The starting design is a 66-residue minibinder that lays its second and third helices across a surface made mostly of loops on its target, stonustoxin subunit alpha-like from Eupercaria.

Starting design: MSLETVLEFFKERMDPDYFKGFVEAIKRNEKYFEDDEEEFLDMAIEAAAFYFPDLYDKYVKELFSQ

Target: MASEKKASPFAGKPFTPGEIYDVKKEELTKIAEDLTMDPDTVNNQLTLSQGNKKATNGAWQKYPPRPERFVVHPEVFAKESLKGIHYWEVEWSDTPKESVYVGVAYGSIDRKSGGSCTEFGNNSKSWVFGQTAEPTSEPRLRAYYNGKVWEGPFPSGGCKVVGVLLDWHSSTLSFYKISGTERVALYRFQTKFTEPVYPCFWVGKSGNYVDLRPVS

Predicted complex (target, then binder):
């Protein structure tokens, strides 16, 4: 009996930054996640809208206390914890002065303490990829894990929609620029996942947003 | 009542790492209340509820009785 079949249109292909993958939508749908953001975890700086598919940084929200709520940083989890192979797409704001990060984190991450243990990417329980810019310079891509940063050039033509591929058993988390049917490889974490992970979002400064898109 | 009074009150009642997070959370949001010190103080006291789900009402009563 076959124990497992290839479950991803990216399987068997090496990850090479800058490489272009032309992936059929029907293959993506097999691993696509229809995520929503979890209103019990959302930080008070973030407003959820569009059926909990969009988080926008802005005025303080008077959310009720919850044990699972992020209290310190402008962070939110998706409602689903994941193992296996999953794919989702995120549109993020293109404000060059601000930072927006997306990725995964363990549910056991600290929600309330000061310092690095509560900030996505600055501890051993979270992995994030995103963008940042100084006011007068080009935006940059950044990936954070355990306080370690990778920085790379922003892709030509911009990067408005990012695809995220989780392969929990292979312990990889990969990020692609989405342009029509093309997926351009941006960055991959190779790590060791020991817990189920939540898709997660860090949304800096007022007016910035992340928006969970249907797989295109 | 001053923010300093609120902070000293909860500092005595929180785990030190939690208190650091409490202060960071309050100060991160100060810009949204820049012209309303009363509302900012109210937000700071409300933020304590995230750290004391069972004791919050008791502690708020104690705070205002000082």
């Amino acid at each position: 009996m076959a124990s497992e079949k290839k479950a991803s249109p990216f399987a068997g292909k090496p990850f090479t930054p800058g490489e272009i993958y032309d992936v059929k939508k029907e293959e993506l749908t097999k691993i696509a996640e229809d995520l929503t953001m979890d209103p019990d975890t959302v930080n008070n700086q973030l407003t959820l809208s569009q059926g909990n598919k969009k988080a926008t940084n802005g005025a303080w929200q008077k959310y009720p206390p919850r044990p699972e709520r992020f209290v310190v940083h402008p962070e939110v989890f998706a409602k689903e914890s994941l193992k296996g192979i999953h794919y989702w797409e995120v549109e993020w704001s293109d404000t060059p002065k601000e930072s927006v990060y997306v990725g995964v984190a363990y549910g056991s991450i600290d929600r309330k303490s000061g310092g690095s243990c509560t900030e996505f990417g600055n501890n051993s329980k979270s992995w994030v990829f995103g963008q940042t810019a100084e006011p007068t310079s080009e935006p940059r891509l950044r990936a954070y894990y355990n306080g370690k940063v990778w920085e790379g050039p922003f892709p030509s033509g911009g990067c408005k929609v990012v695809g995220v591929l989780l392969d929990w058993h292979s312990s990889t988390l990969s990020f692609y620029k989405i342009s029509g049917t093309e997926r351009v490889a941006l960055y991959r974490f190779q790590t060791k996942f020991t817990e189920p992970v939540y898709p997660c979002f860090w949304v800096g400064k007022s007016g910035n947003y992340v928006d969970l898109r249907p797989v295109s | 009542m001053s923010l300093e009074t609120v902070l000293e009150f909860f500092k005595e009642r929180m785990d030190p790492d939690y208190f650091k997070g409490f202060v960071e959370a309050i100060k991160r949001n100060e810009k949204y209340f820049e012209d309303d010190e009363e509302e900012f103080l109210d937000m700071a006291i409300e933020a304590a509820a995230f750290y004391f789900p069972d004791l919050y009402d008791k502690y708020v009563k104690e705070l205002f009785s000082q």

The binder's Asn29, Phe33 and Met43 gather around target Trp60, while its Phe50 and Tyr51 lie against target Val71. Binder residues Asp17, Tyr18, Lys20 and Glu24 follow the target loop from Lys112 to Gly115. All structures and outcomes here are computed, and none has been confirmed by experiment. Each round makes substitutions in the best binder so far, called the reference.

## Round 1

Q: Binder Phe50 rests against target Pro65, Arg69 and Val71. What does glutamate in place of Phe50 do?

A: The variant ranks lower, and the starting design remains the reference. No reliable pose emerges, so contacts cannot explain the drop.

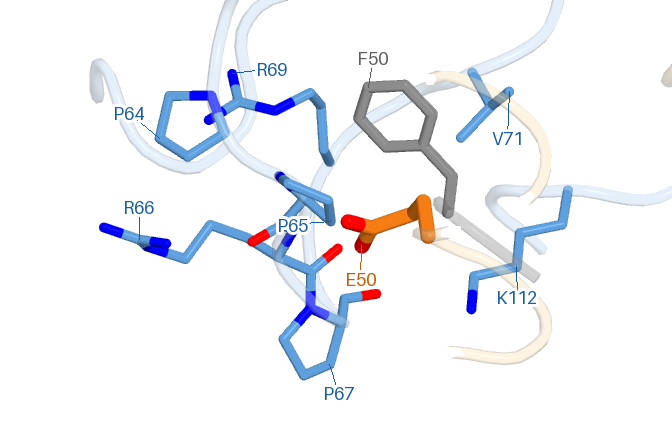
Glutamate (orange) in place of Phe50 (gray), overlaid on the earlier pose, with target residues including Pro65, Arg69 and Val71 in blue. In every panel, a dashed line is a polar contact in that particular model; the text goes by what most predictions agree on, which may be fewer bonds.

## Round 2

Q: Binder Arg28 hydrogen-bonds to target Val72 and His73, Tyr32 to target Asn57 and Gly58, and Phe50 covers target Pro65, Arg69 and Val71. What follows from methionine in place of Arg28, arginine in place of Tyr32 and valine in place of Phe50?

A: Computed binding goes up sharply, and this becomes the reference. Arg32 keeps the bonds to target Asn57 and Gly58, adds one to Gln45 and leans on Trp60. Met28 lies against target Val72 and His73, and Val50 against target Val71 and Lys112. The wider network of Arg32 may help, but this round cannot divide the credit.

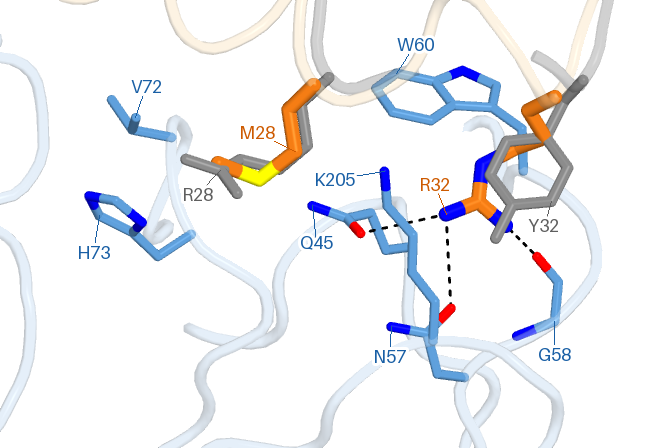
Arginine in place of Tyr32 and methionine in place of Arg28, with target Gln45, Asn57, Trp60 and His73.

## Round 3

Q: Binder Lys20 touches target Gly114, and Met28 touches target Val72 and His73. How do serine in place of Lys20 and tryptophan in place of Met28 fare?

A: Predicted affinity is far lower, and both are dropped. The binder cannot be placed with confidence. Tryptophan may be too bulky here, though its effect is not isolated.

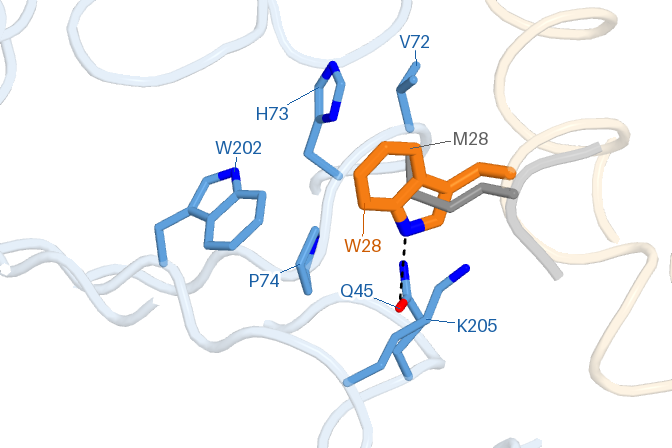
Tryptophan in place of Met28, near target Val72, His73 and Trp202.

## Round 4

Q: With binder Met28 against target Val72 and His73, what happens on restoring arginine in place of Met28?

A: This is expected to be a much weaker binder, so methionine stays. Arginine regains its hydrogen bonds to both target residues, but these may not repay the cost of drawing a charge out of water near target Lys205. The reversal suggests that Met28 contributes to the gain in round 2.

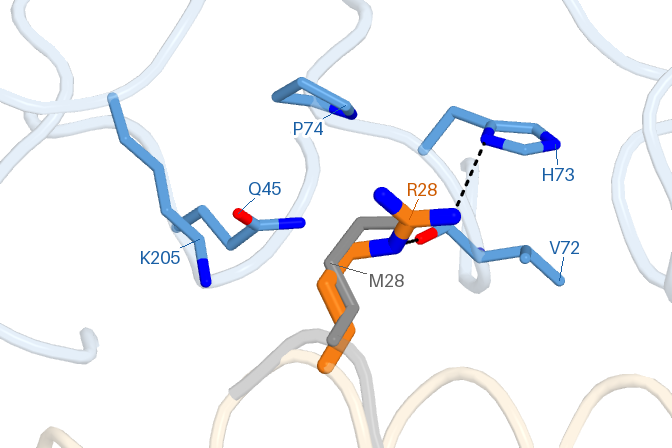
Arginine in place of Met28, with target Val72, His73 and Lys205.

## Round 5

Q: Binder Asp17 shares a backbone hydrogen bond with target Gly114, and Val50 contacts target Val71 and Lys112. What about serine in place of Asp17 and glutamate in place of Val50?

A: The pair is computed to be favorable and is carried forward. Glu50 forms salt bridges with target Arg69 and Lys112, bonds to the Arg66 backbone and lies along Pro65 and Val71. Ser17 only grazes target Ser113, and Met28 leaves target Val72 and His73. Charge pairing plausibly helps, yet glutamate at position 50 ranks lower in round 1. Its value may depend on the surrounding substitutions or the residue it replaces, and Ser17 could also contribute.

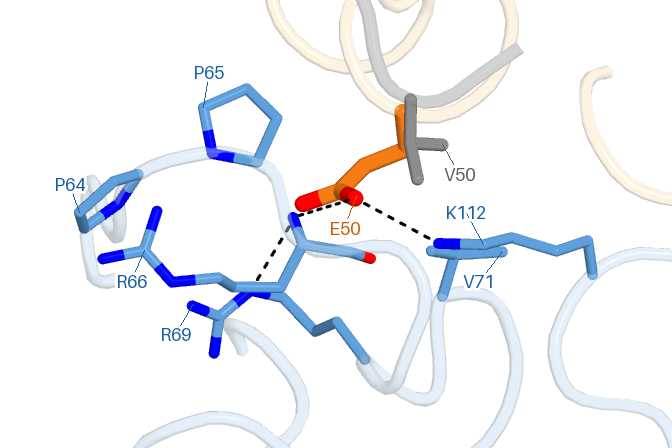
Glutamate in place of Val50, with target Arg66, Arg69 and Lys112.

## Round 6

Q: Binder Lys20 now brushes target Ser113 and Gly115. What comes of reversing its charge, with glutamate in place of Lys20?

A: Computed binding is about the same, and the reference stands. Glu20 just reaches target Gly114, and binder Asn29 loses contact with target Gln45. Position 20 probably lies too far toward the edge for its charge to matter much.

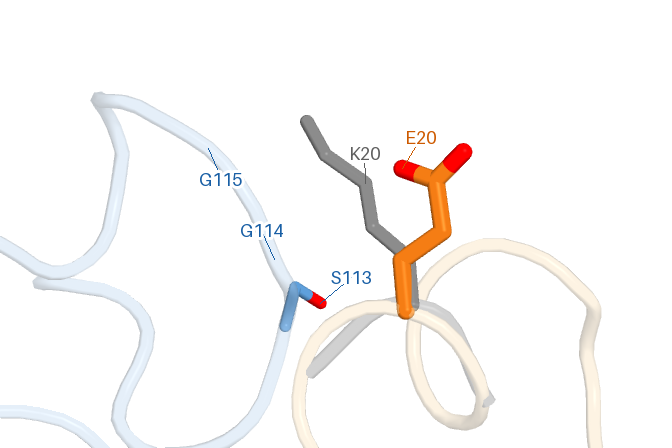
Glutamate in place of Lys20, beside target Ser113, Gly114 and Gly115.

## Round 7

Q: Binder Met28 bonds through its backbone to target Lys205, Asn29 touches target Gln45 and Trp60, and Glu50 pairs with target Arg69 and Lys112. What is the effect of arginine in place of Met28, glycine in place of Asn29 and tyrosine in place of Glu50?

A: The variant ranks far lower and is set aside. With no dependable pose, the cause is uncertain: arginine is already disfavored in round 4, glycine tends to loosen helices, and tyrosine cannot form salt bridges.

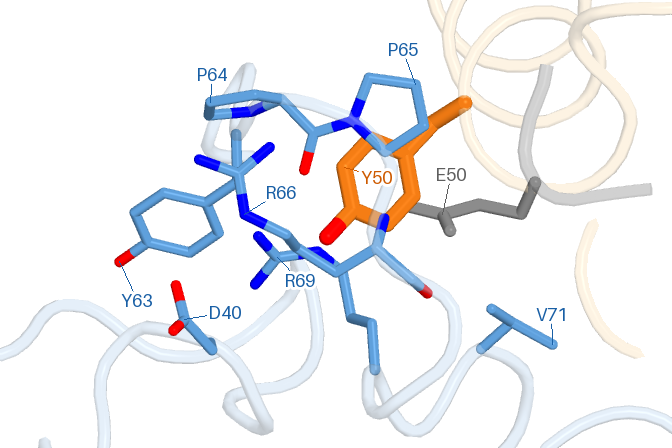
Tyrosine in place of Glu50, overlaid on the earlier pose, with target Pro65, Arg66 and Arg69.

## Round 8

Q: Binder Met43 sits against target Trp60, and the backbone of Met28 bonds to target Lys205. How does the design respond to glutamate in place of Met28 and lysine in place of Met43?

A: Computed binding goes down steeply, and both methionines stay. The pose is unresolved. Either new charge might be costly where a nonpolar side chain sat.

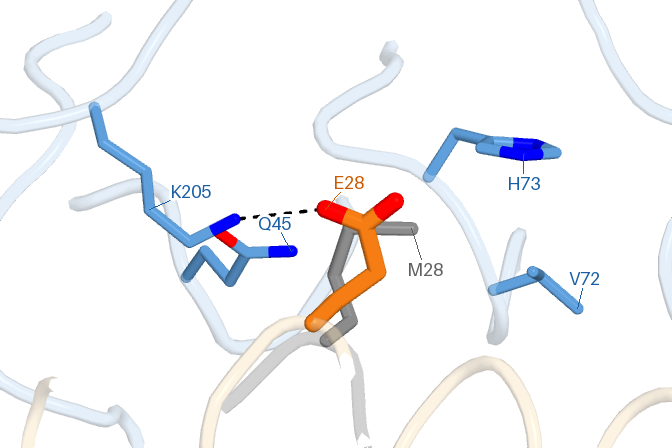
Glutamate in place of Met28, near target Gln45, His73 and Lys205.

## Round 9

Q: Binder Lys20 skims target Ser113 and Gly115, while binder Ile26 and Gln66 have no steady target contact. What results from glutamate in place of Lys20, valine in place of Ile26 and leucine in place of Gln66?

A: Predicted affinity is essentially unchanged, and none is kept. Glu20 grazes target Ser113 and the other two still find no partner, which fits a small role at the interface.

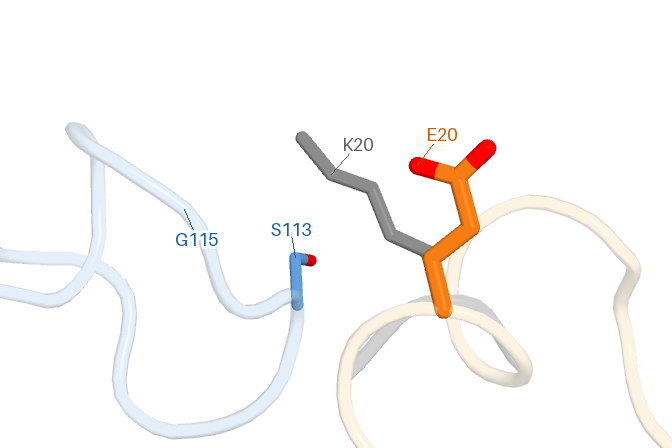
Glutamate in place of Lys20, with target Ser113 and Gly115.

## Round 10

Q: Binder Met43 lies against target Trp60. What does serine in place of Met43 do?

A: The substitution is computed to be strongly unfavorable and is discarded. Serine scarcely reaches the tryptophan, suggesting that the long, nonpolar methionine provides important cover for the ring.

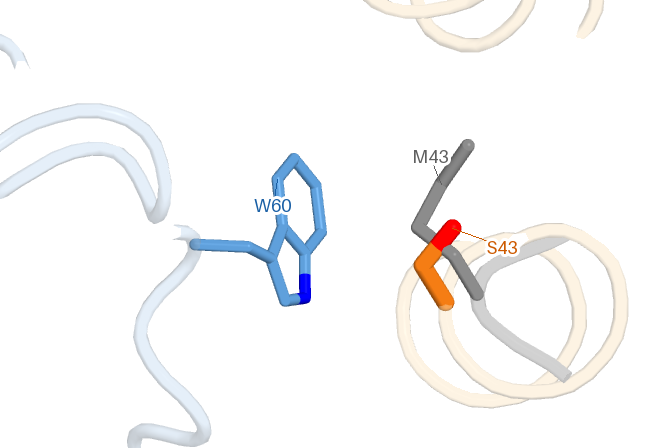
Serine in place of Met43, beside target Trp60.

## Round 11

Q: Binder Arg32 hydrogen-bonds to target Gln45, Asn57 and the Gly58 backbone. How does histidine in place of Arg32 compare?

A: It ranks much lower, so arginine remains. Histidine holds on to target Gly58 but loses Gln45, Asn57 and a contact with Trp60. It is probably too short to span the same partners.

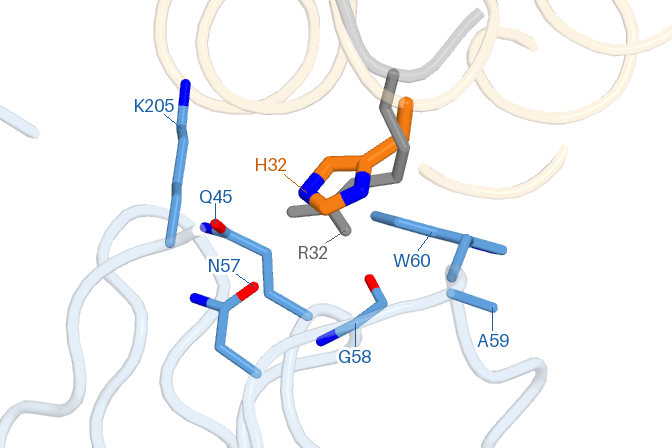
Histidine in place of Arg32, with target Gln45, Asn57 and Gly58.

## Round 12

Q: Binder Ala47, on the third helix, makes no steady target contact. What happens with leucine in place of Ala47?

A: Predicted affinity is higher, and the variant becomes the reference. Leu47 reaches target Trp60. Elsewhere, binder Ala25 gains contact with target Val71, while Asn29 loses target Gln45. The larger nonpolar side chain likely fills space that alanine leaves open beside the tryptophan.

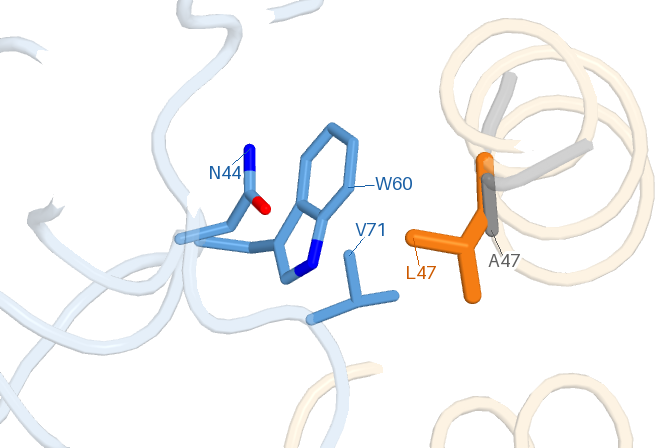
Leucine in place of Ala47, with target Asn44, Trp60 and Val71.

## Round 13

Q: In this reference, binder Ser17 shares a backbone hydrogen bond with target Gly114. What about valine in place of Ser17?

A: The two rank about level, and serine is retained. The bond persists, presumably because it uses no side-chain atoms.

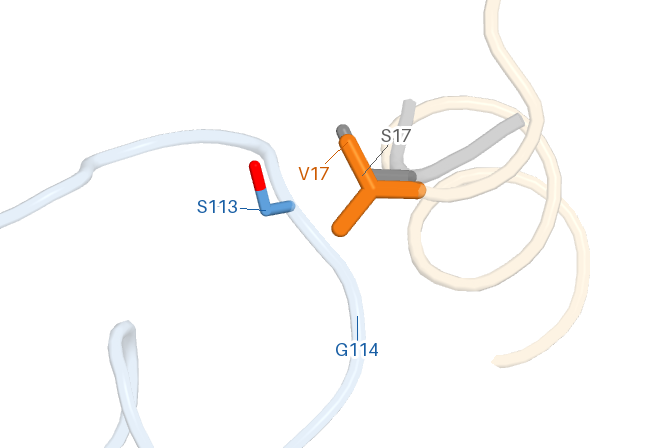
Valine in place of Ser17, beside target Ser113 and Gly114.

## Round 14

Q: Binder Tyr18 lies on target Lys112 and Ser113, Arg32 bonds to target Gln45, Asn57 and Gly58, and Glu50 pairs with target Arg69 and Lys112. What follows from phenylalanine in place of Tyr18, lysine in place of Arg32 and arginine in place of Glu50?

A: A far weaker binder is expected, and the reference holds. Phe18 preserves the tyrosine's contacts, but Lys32 loses target Gln45. Arg50 gives up both salt bridges and bonds to target Asn44 and the Tyr63 backbone. A positive charge in this basic patch is a likely burden, though the lysine may share the blame.

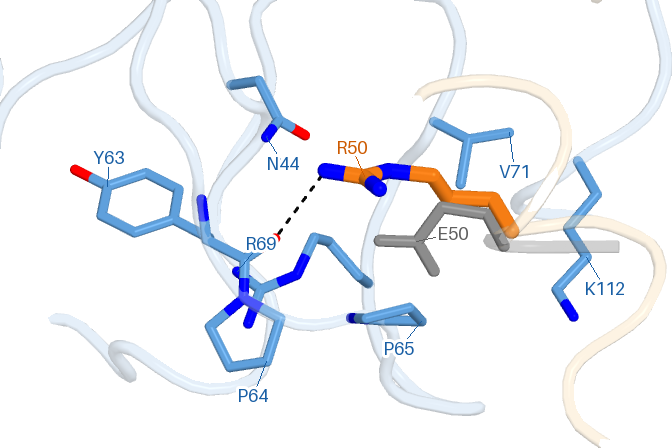
Arginine in place of Glu50, with target Asn44, Tyr63, Arg69 and Lys112.

## Round 15

Q: Binder Ala25 touches target Val71, and Arg32 links target Gln45, Asn57 and Gly58. How do phenylalanine in place of Ala25 and serine in place of Arg32 fare?

A: Computed binding falls a long way, and neither is adopted. No trustworthy pose is found. The ring could crowd target Val71, and serine probably lacks the reach for arginine's bonds.

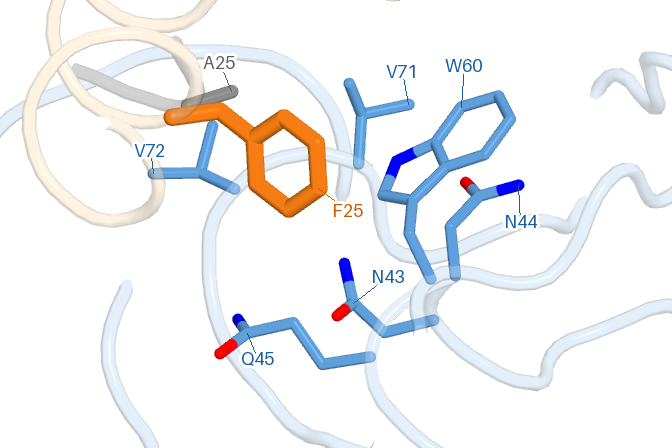
Phenylalanine in place of Ala25, near target Gln45, Trp60 and Val71.

## Round 16

Q: Binder Asn29 and Phe33 contact target Trp60, and Glu46 rests on target Lys62. What comes of valine in place of Asn29, histidine in place of Phe33 and serine in place of Glu46?

A: Together they are computed to be highly unfavorable and are left behind. Val29 still meets target Trp60, but His33 hardly does, and Ser46 has no steady partner. Thinner packing on target Trp60, Lys62 or both may be responsible.

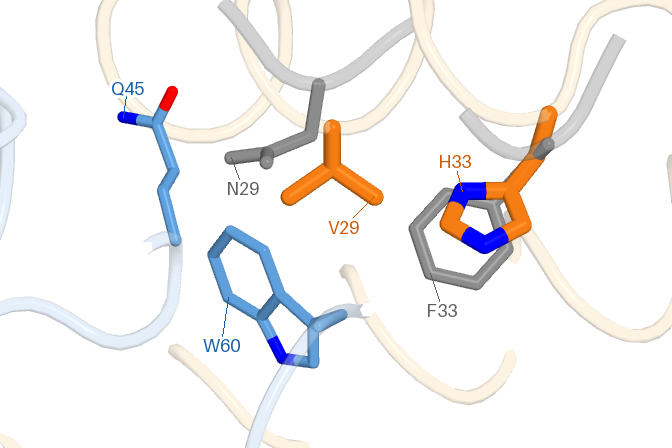
Valine in place of Asn29 and histidine in place of Phe33, with target Gln45 and Trp60.

## Round 17

Q: Binder Lys20 now rests on target Gly114, and Met43 on target Trp60. What is the effect of arginine in place of Lys20 and tyrosine in place of Met43?

A: Predicted affinity is much lower, leaving the reference unchanged. Arg20 only brushes target Gly114. Tyr43 meets target Trp60, but binder Phe33 loses that contact and Glu46 parts from target Lys62. Since position 20 tolerates a charge reversal, the likelier cause is the rigid tyrosine ring disturbing its neighbors.

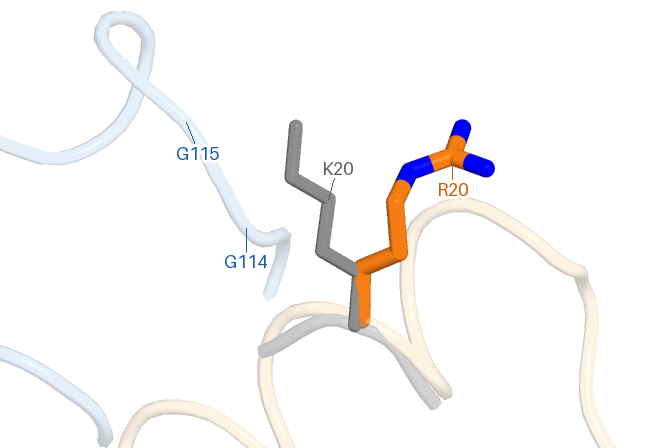
Arginine in place of Lys20, beside target Gly114 and Gly115.

## What the predictions favor

The best design overall comes from round 12: MSLETVLEFFKERMDPSYFKGFVEAIKMNEKRFEDDEEEFLDMAIELAAEYFPDLYDKYVKELFSQ

It ranks far higher than the start and has a confidently predicted interface. It carries serine in place of Asp17, methionine in place of Arg28, arginine in place of Tyr32, leucine in place of Ala47 and glutamate in place of Phe50.

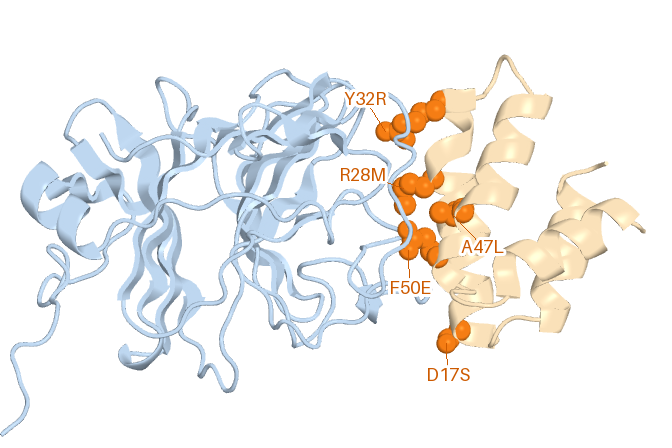
The final complex, with the target pale blue, the binder pale orange and the side chains that differ from the start as orange spheres.

The predictions favor nonpolar cover for target Trp60, supplied by binder Met43, Leu47 and probably Phe33, with Asn29 alongside. At binder position 32 they favor arginine, which is long enough to bond to target Gln45, Asn57 and Gly58 at once. Binder Glu50 complements target Arg69 and Lys112, though it is favored only in company with other substitutions. Methionine is preferred to arginine at binder position 28, even though it has no steady contact in the final pose.

Binder Tyr18, Glu24 and Tyr51 hold the target loop from Lys112 to Gly115, but none is tested alone, while positions 17 and 20 allow some variety. The clearest things to avoid in the binder are serine at 43, histidine at 32 and arginine at 28. On the less certain evidence of combined substitutions, the predictions also disfavor large rings at 25, 28 or 43 and a positive charge at 43 or 50.